The target was the quinol monooxygenase YgiN from Actinomycetes. The site addressed by the binder combined a helical stretch with neighboring strands and a short loop.

Target sequence: MILITVKFPIREDRLAQWRELSRFYVDAVTAEPGNVFFEFSESVDEPNTFVCIEGFRDGAAGAAHMQQPHVERFMSEMPDIVAAQPQIIYVDTEEVTGFGPMGEIQPRPGPERV

Starting sequence of the 87-residue minibinder: SLKDYSDEEIQELVEYLINALAEGEGEDIIVNLSPESEEKVIKQLKALVRFYEFYNRQKSKKYKAAKTALAQAEAAEGEGEVTFKNV

Modelled complex:
Amino acid sequence: MILITVKFPIREDRLAQWRELSRFYVDAVTAEPGNVFFEFSESVDEPNTFVCIEGFRDGAAGAAHMQQPHVERFMSEMPDIVAAQPQIIYVDTEEVTGFGPMGEIQPRPGPERV
Amino acid sequence: SLKDYSDEEIQELVEYLINALAEGEGEDIIVNLSPESEEKVIKQLKALVRFYEFYNRQKSKKYKAAKTALAQAEAAEGEGEVTFKNV
């Protein structure tokens, strides 16, 4: 699996455009057959920084991703939205298949929490 | 003779080429492609190169293999037979 994480520092004056684009992009990428997962999370430590975590099955999935019109839109709009060049970690390994249960942390059961 | 590949077969062929060339070992890989299949192989290799460049993978063995395969496929365009060699 190809595992990627990206930090997107977002311009404060472009947060509304970012939220609209990112909603569209998550919906479009997760519909790709070769996408294993794709999500954005806001950083606790870095205001207006959004961390992307993404998984693609293999190189063929990556090639198919780059051929999608939603990728062209993302690439065209993001230069106006980012406050700095995004930073990336990229891992291509057969040892990773996706998210799984941690095992050591379980939600606390309780009748009032449902 | 020249062969027409399905889209799935093009994806499998390109994956095989990249893995073989990234290993840096083995014999030349000779493929006979119809004009349509040649166009699809080149398109697939271009898309894969864009994927690696987008994620800053220019130093990886798989990127270098994809660039080499693309150059060799483009050099053989219109000839029907493509030889993929380690460089």

All structures and outcomes were computed rather than measured, with each mutation's effect inferred from the predicted complex. Each mutant was built from and compared with the baseline, the best design at that point.

In the starting complex, binder helix 2 lay across the site. Its Phe51, Phe54 and Tyr55 met a largely hydrophobic target surface that included Ile2, Ile4, Met66, Met75, Ile88 and Tyr90. Binder Arg50 formed a salt bridge with target Glu72, rested against target Met66 and hydrogen-bonded to its backbone. Binder helix 1 approached target Asp58 and Ala60, while Lys62 in binder helix 3 paired with target Asp92.

The first mutant, Q11F/R50E/F51Y, bound far less favorably than the baseline in the modelled complex. It could not be placed reliably, so its contacts were unknown. R50E would put a negative charge near target Glu72, and F51Y would add a hydroxyl where the binder's ring had met target Ile2, Phe56, Gly62, Met66 and Tyr90. Either could have been costly, but neither was separated from Q11F in helix 1.

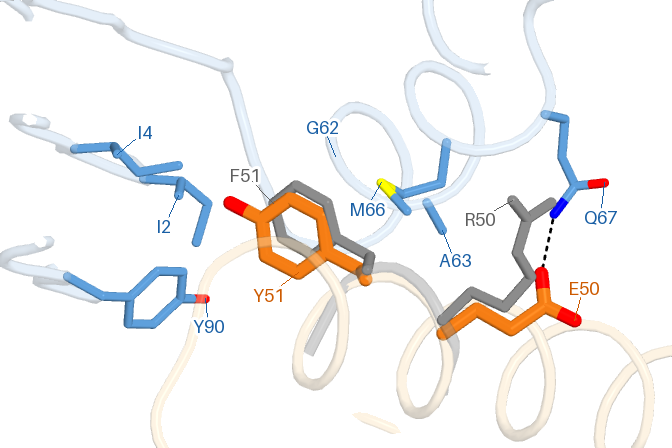
F51Y and R50E near target Ile2, Met66 and Tyr90, with old side chains in gray, new ones in orange and target residues in blue. Throughout, dashed lines are the polar contacts of just the one model drawn; some don't hold up in repeat predictions, and the text doesn't count them.

With R50I/F51E/F54K, predicted affinity fell sharply. No dependable binding geometry emerged. The mutations removed the arginine that had paired with target Glu72 and put charges in place of the helix 2 phenylalanines beside target Met66. The cost of burying charge against a nonpolar surface was a plausible cause.

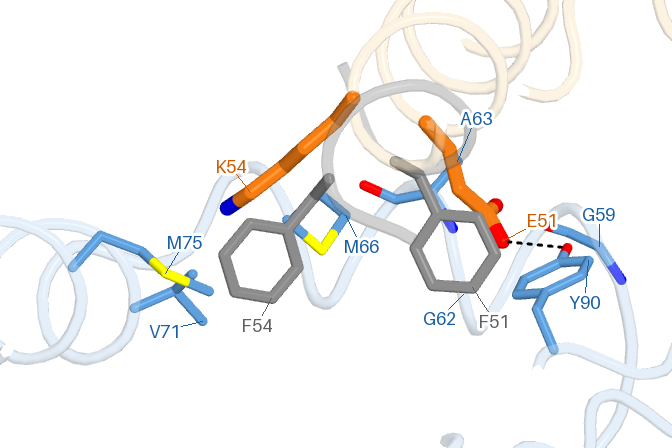
F51E and F54K near target Gly62, Met66, Met75 and Tyr90.

Compared with the baseline, Q11E/R50M/F54M was probably the weaker binder. Binder Glu11 still touched target Ala60, and binder Met54 retained contact with target Met66 and Met75. Binder Met50 stayed against target Met66 but offered neither the salt bridge nor the backbone hydrogen bond. That loss was the likeliest explanation, although the mutant did not isolate it.

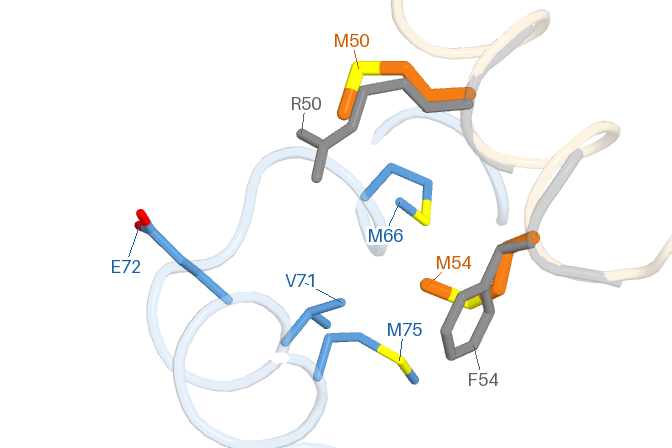
F54M and R50M near target Met66, Glu72 and Met75.

Predicted affinity for A69L was compromised. Neither alanine nor the bulkier leucine at this helix 3 position made lasting contact with the target, so the contacts did not explain the result.

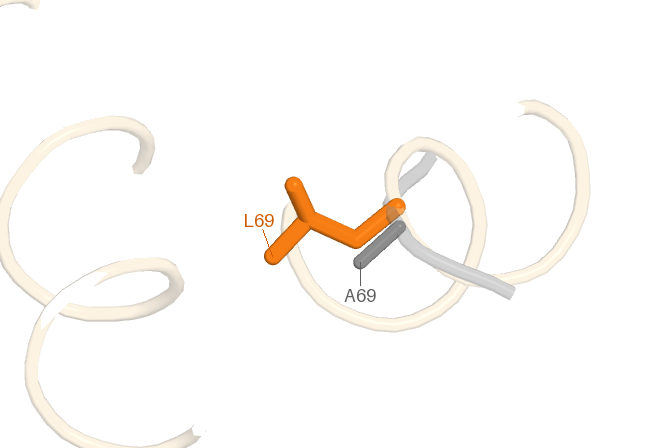
A69L, with no target residue close enough to be drawn.

For modelled binding, E15R was harmful. Glu15 in binder helix 1 had been close to the likewise negative target Asp58, yet arginine gained no salt bridge and did not settle against the target at all. The glutamate may therefore have contributed something despite the apparent repulsion.

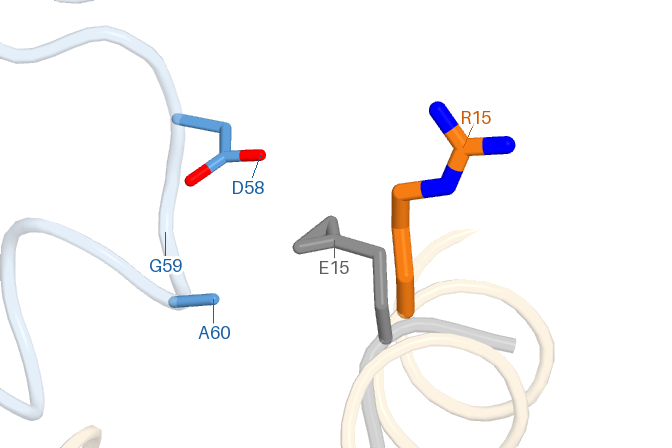
E15R near target Asp58, Gly59 and Ala60.

In the computed complex, R50Y bound far less favorably than the baseline. The binder no longer had a well-defined position. Tyrosine could not reproduce the charge pairing with target Glu72, and this single mutation suggested that the polar contacts of Arg50 helped anchor helix 2.

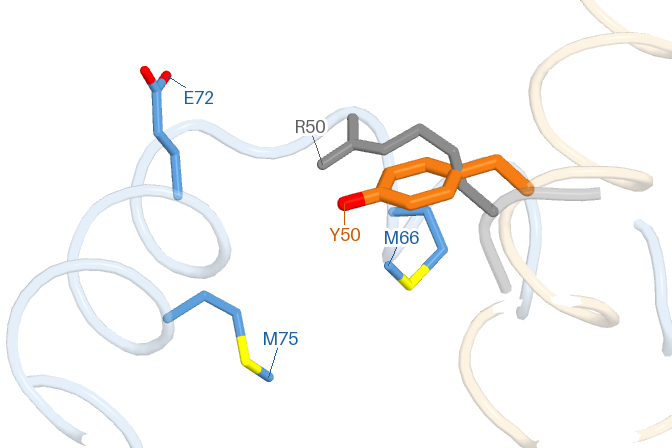
R50Y near target Met66, Glu72 and Met75.

With E12R/Y55L/R57A, affinity was predicted to increase, and this mutant became the baseline. Leu55 in binder helix 2 stayed against target Ile4 and Tyr90, giving up the tyrosine's contact with target Ile88 and its hydrogen bond to target Glu54. In the binder, loop residue Ala57 still met target Tyr90, while Arg12 in helix 1 had no persistent partner. Binder Phe51 exchanged target Phe56 and Tyr90 for Ile4, and binder Phe54 reached target Ile88. The smaller leucine may have let the helix seat better, but no one mutation could be credited.

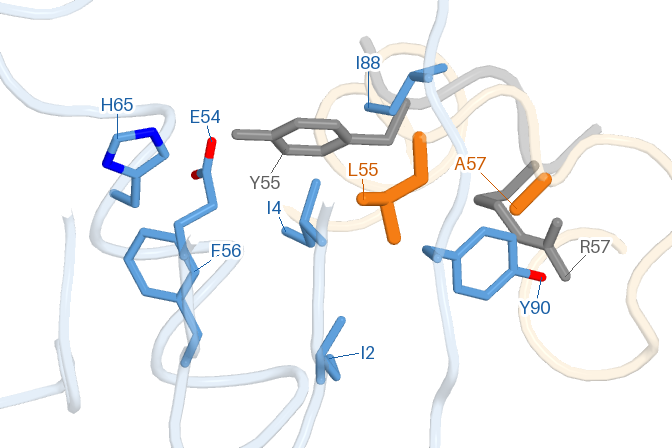
Y55L and R57A near target Ile4, Glu54, Ile88 and Tyr90.

Against the new baseline, A47I/F51K/S60I was probably a much weaker binder. Its placement was too uncertain to assign contacts. Lysine would bring a charge to the spot where binder Phe51 had met target Ile2, Ile4, Gly62 and Met66, and isoleucine might crowd target Ala63 and Gln67, where binder Ala47 had fitted. Ser60, in a binder loop, had only grazed target Tyr90.

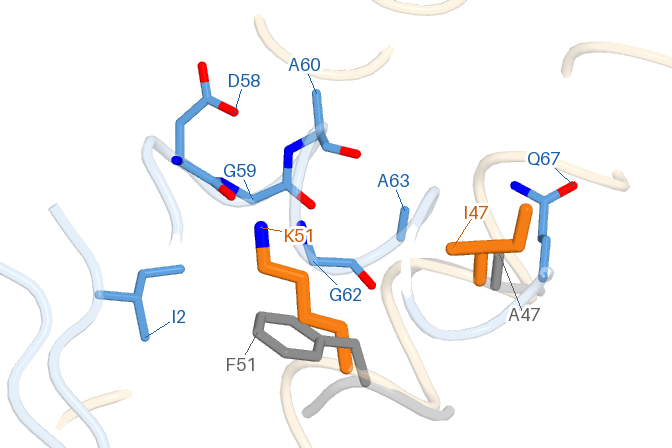
F51K and A47I, overlaid on the baseline's pose, near target Ile2, Gly62, Ala63 and Gln67.

For R50Y on this baseline, predicted affinity was again compromised. This time binder Tyr50 could be seen lying against target Met66, without the backbone hydrogen bond or the salt bridge to target Glu72. Nonpolar contact alone apparently did not replace what arginine supplied.

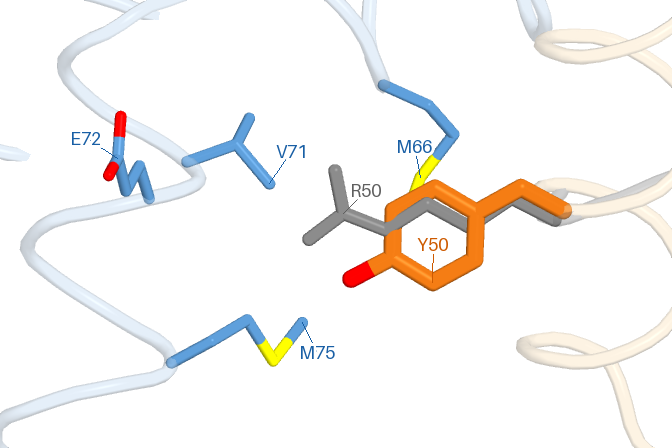
R50Y near target Met66, Val71, Glu72 and Met75.

The combination Y52M/F54M/L55Y was very harmful to predicted binding. Binder Tyr55 regained its hydrogen bond to target Glu54 and reached target Val6 and Ile88, while binder position 54 lost Ile88 and position 52 remained marginal. Binder Arg50, though unchanged, lost its salt bridge with target Glu72. The larger tyrosine may have shifted helix 2, gaining local contacts at the expense of that anchor.

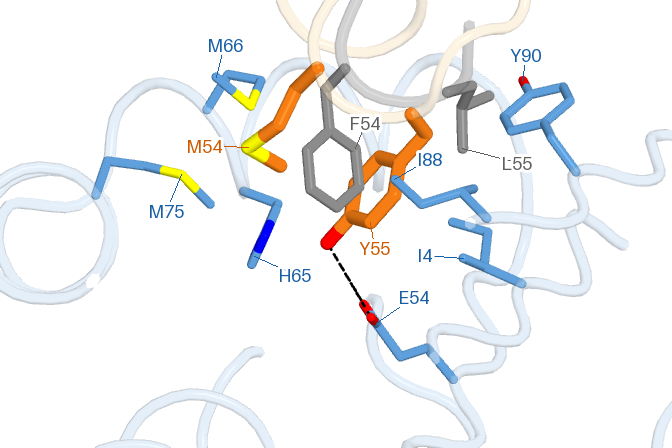
L55Y and F54M near target Ile4, Glu54, Met66, Met75 and Tyr90.

In the modelled complex, A47S/K62W bound far less favorably than the baseline. Ser47 in binder helix 2 kept the contacts with target Ala63 and Gln67 and added a hydrogen bond to Gln67. In helix 3, tryptophan abolished the salt bridge from binder Lys62 to target Asp92 and found no stable contact instead. The lost charge pair, a polar group in a close-packed position, or both could have been responsible.

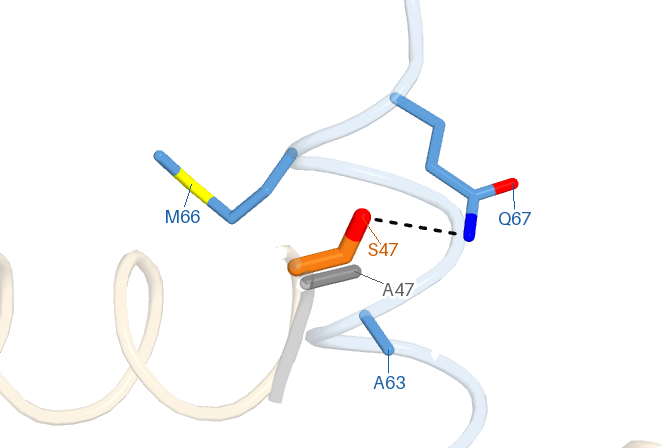
A47S near target Ala63, Met66 and Gln67.

With A47G/L55Y/Q58H, affinity was expected to drop steeply. The prediction yielded no trustworthy arrangement of the complex. Glycine removed the methyl group facing target Ala63 and Gln67 and may have loosened binder helix 2, while tyrosine restored bulk beside target Ile4 and Tyr90. The binder's loop residue Gln58 had made no sustained target contact. The individual effects were unresolved.

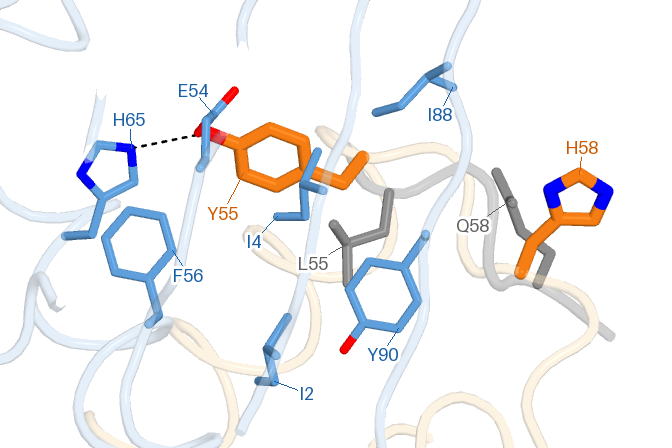
L55Y and Q58H near target Ile4, Glu54, Ile88 and Tyr90.

Relative to the baseline, R50L was probably the weaker binder. Like methionine and tyrosine before it, leucine maintained contact with target Met66 but could neither hydrogen-bond to its backbone nor pair with target Glu72. This reinforced the inference that the position needed arginine's charged tip as well as its aliphatic stem.

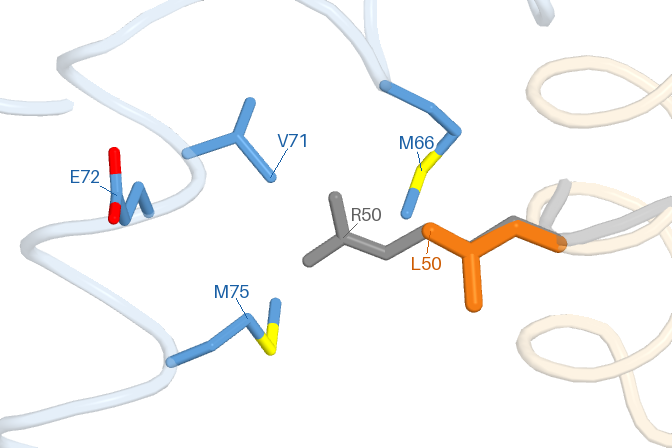
R50L near target Met66, Val71, Glu72 and Met75.

Predicted affinity for F54M alone was improved, and the mutation was carried into the baseline. Binder Met54 stayed against target Met66 and Met75 but no longer reached target Ile88. A flexible side chain may have fitted the target methionines better than a rigid ring, although no new contact accounted for the gain. The earlier losses in mutants containing F54M thus probably arose from the accompanying mutations.

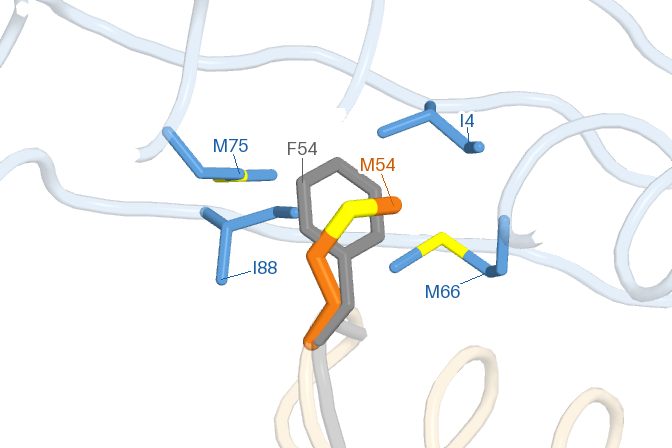
F54M near target Ile4, Met66, Met75 and Ile88.

For computed binding, N32T/L48S/L55Y was strongly detrimental. Leu48 in binder helix 2 had covered target Gly59 and Ala63, whereas serine only brushed Ala63. Binder position 32, in strand 1, had no stable target contact before or after. Binder Tyr55 again hydrogen-bonded to target Glu54, and binder Gln44 gained a hydrogen bond to target Gln67. These bonds apparently did not offset the lost nonpolar contact, the bulk of tyrosine, or both.

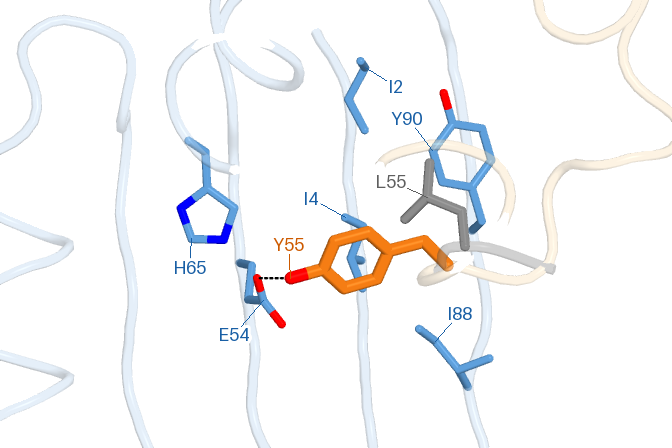
L55Y near target Ile4, Glu54, Ile88 and Tyr90.

In the predicted complex, Q44L/T68E bound more favorably than the baseline and replaced it. Gln44 in binder helix 2 had skimmed target Ala60, Ala63 and Gln67, while leucine settled against Ala63, a suitable nonpolar partner. Position 68 in binder helix 3 remained without a steady contact. Elsewhere, binder Arg12 gained a salt bridge with target Asp58, and binder Glu15 and Lys62 came to lie against target Asp58 and Asp92, respectively. Q44L offered the more direct explanation, but it was not tested alone.

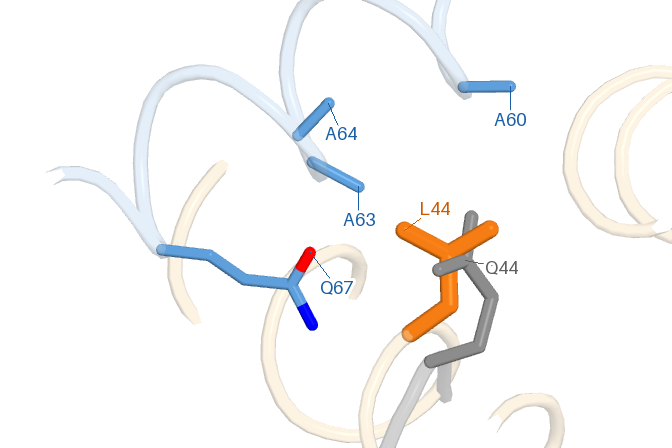
Q44L near target Ala60, Ala63, Ala64 and Gln67.

With E25K, predicted affinity stayed about the same, and the baseline was retained. This binder loop position did not engage the target with either charge, consistent with its tolerance of the reversal.

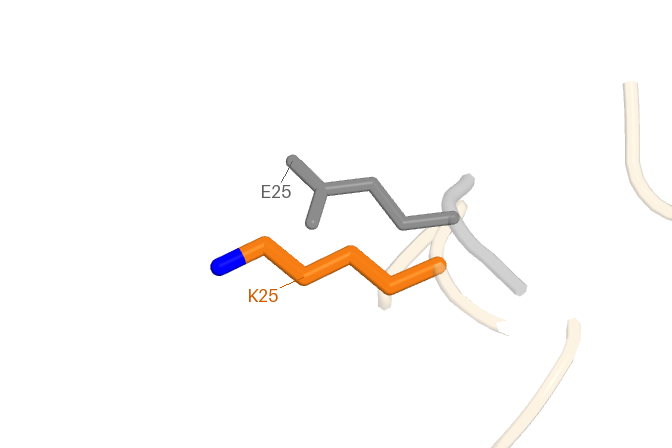
E25K, with no target residue near enough to be shown.

Versus the baseline, E15R/L55Y/K62R was probably a far weaker binder. No reliable bound orientation was obtained. In the baseline, binder Glu15 had hydrogen-bonded to the backbone of target Gly59 and Ala60, an acceptor role that an arginine side chain could not fill. Tyrosine again enlarged binder position 55, and K62R kept the charge facing target Asp92 but altered its shape. Their shares of the loss were unknown.

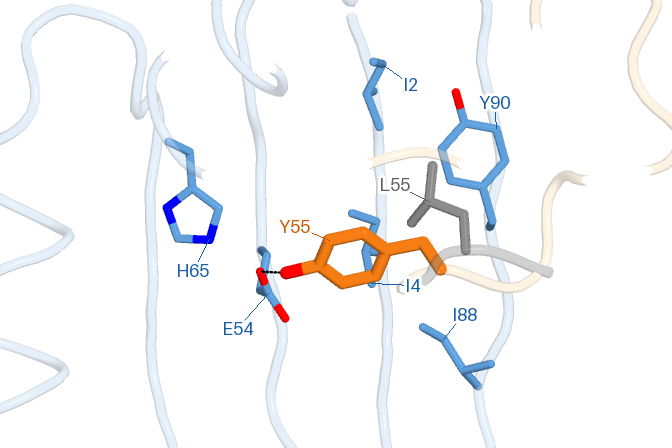
L55Y near target Ile2, Ile4, Glu54, His65 and Tyr90.

The best design overall carried E12R, Q44L, F54M, Y55L, R57A and T68E. It was predicted to bind far more favorably than the starting design, and its interface was modelled with confidence.

Final sequence: SLKDYSDEEIQRLVEYLINALAEGEGEDIIVNLSPESEEKVIKLLKALVRFYEMLNAQKSKKYKAAKEALAQAEAAEGEGEVTFKNV

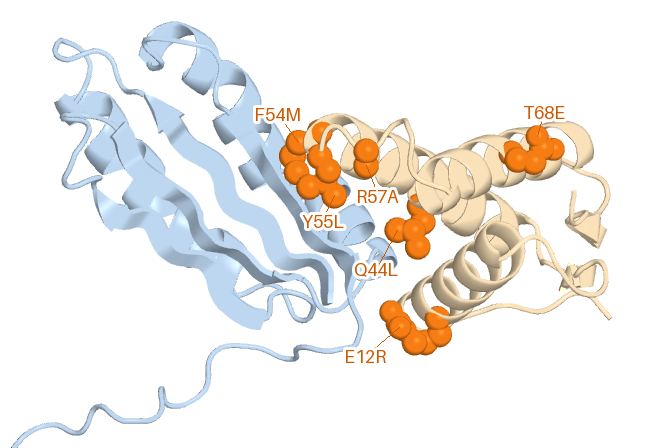
The whole final complex, with the target in pale blue, the binder in pale orange and the side chains that differ from the start as orange spheres.

Taken together, the predictions favored a binder whose helix 2 presented a nonpolar face to the target. At its center were binder Phe51 against target Ile2, Ile4, Gly62 and Met66, a flexible Met54 against target Met66 and Met75, and a medium-sized Leu55 against target Ile4 and Tyr90. Binder Leu44, Leu48 and the small Ala47 covered the region around target Ala63. Polar anchors bordered this face, the best supported being binder Arg50, which engaged target Glu72 and the Met66 backbone. Binder Glu15 accepted hydrogen bonds from the target backbone at Gly59 and Ala60, and binder Lys62, Arg12 and Glu8 paired with target Asp92, Asp58 and Arg57, respectively, although those pairs were not tested individually.

The predictions disfavored every tested replacement of binder Arg50, charge reversal at binder Glu15 and, for unexplained reasons, A69L. They also disfavored mutants with a charge or hydroxyl at binder position 51, lysine at 54, a replacement of Ala47 or Lys62, serine at 48, or tyrosine restored at 55, though these occurred only in combinations. Added contacts or hydrogen bonds were not enough to improve predicted binding, which was best when closely fitting nonpolar side chains left the polar anchors intact.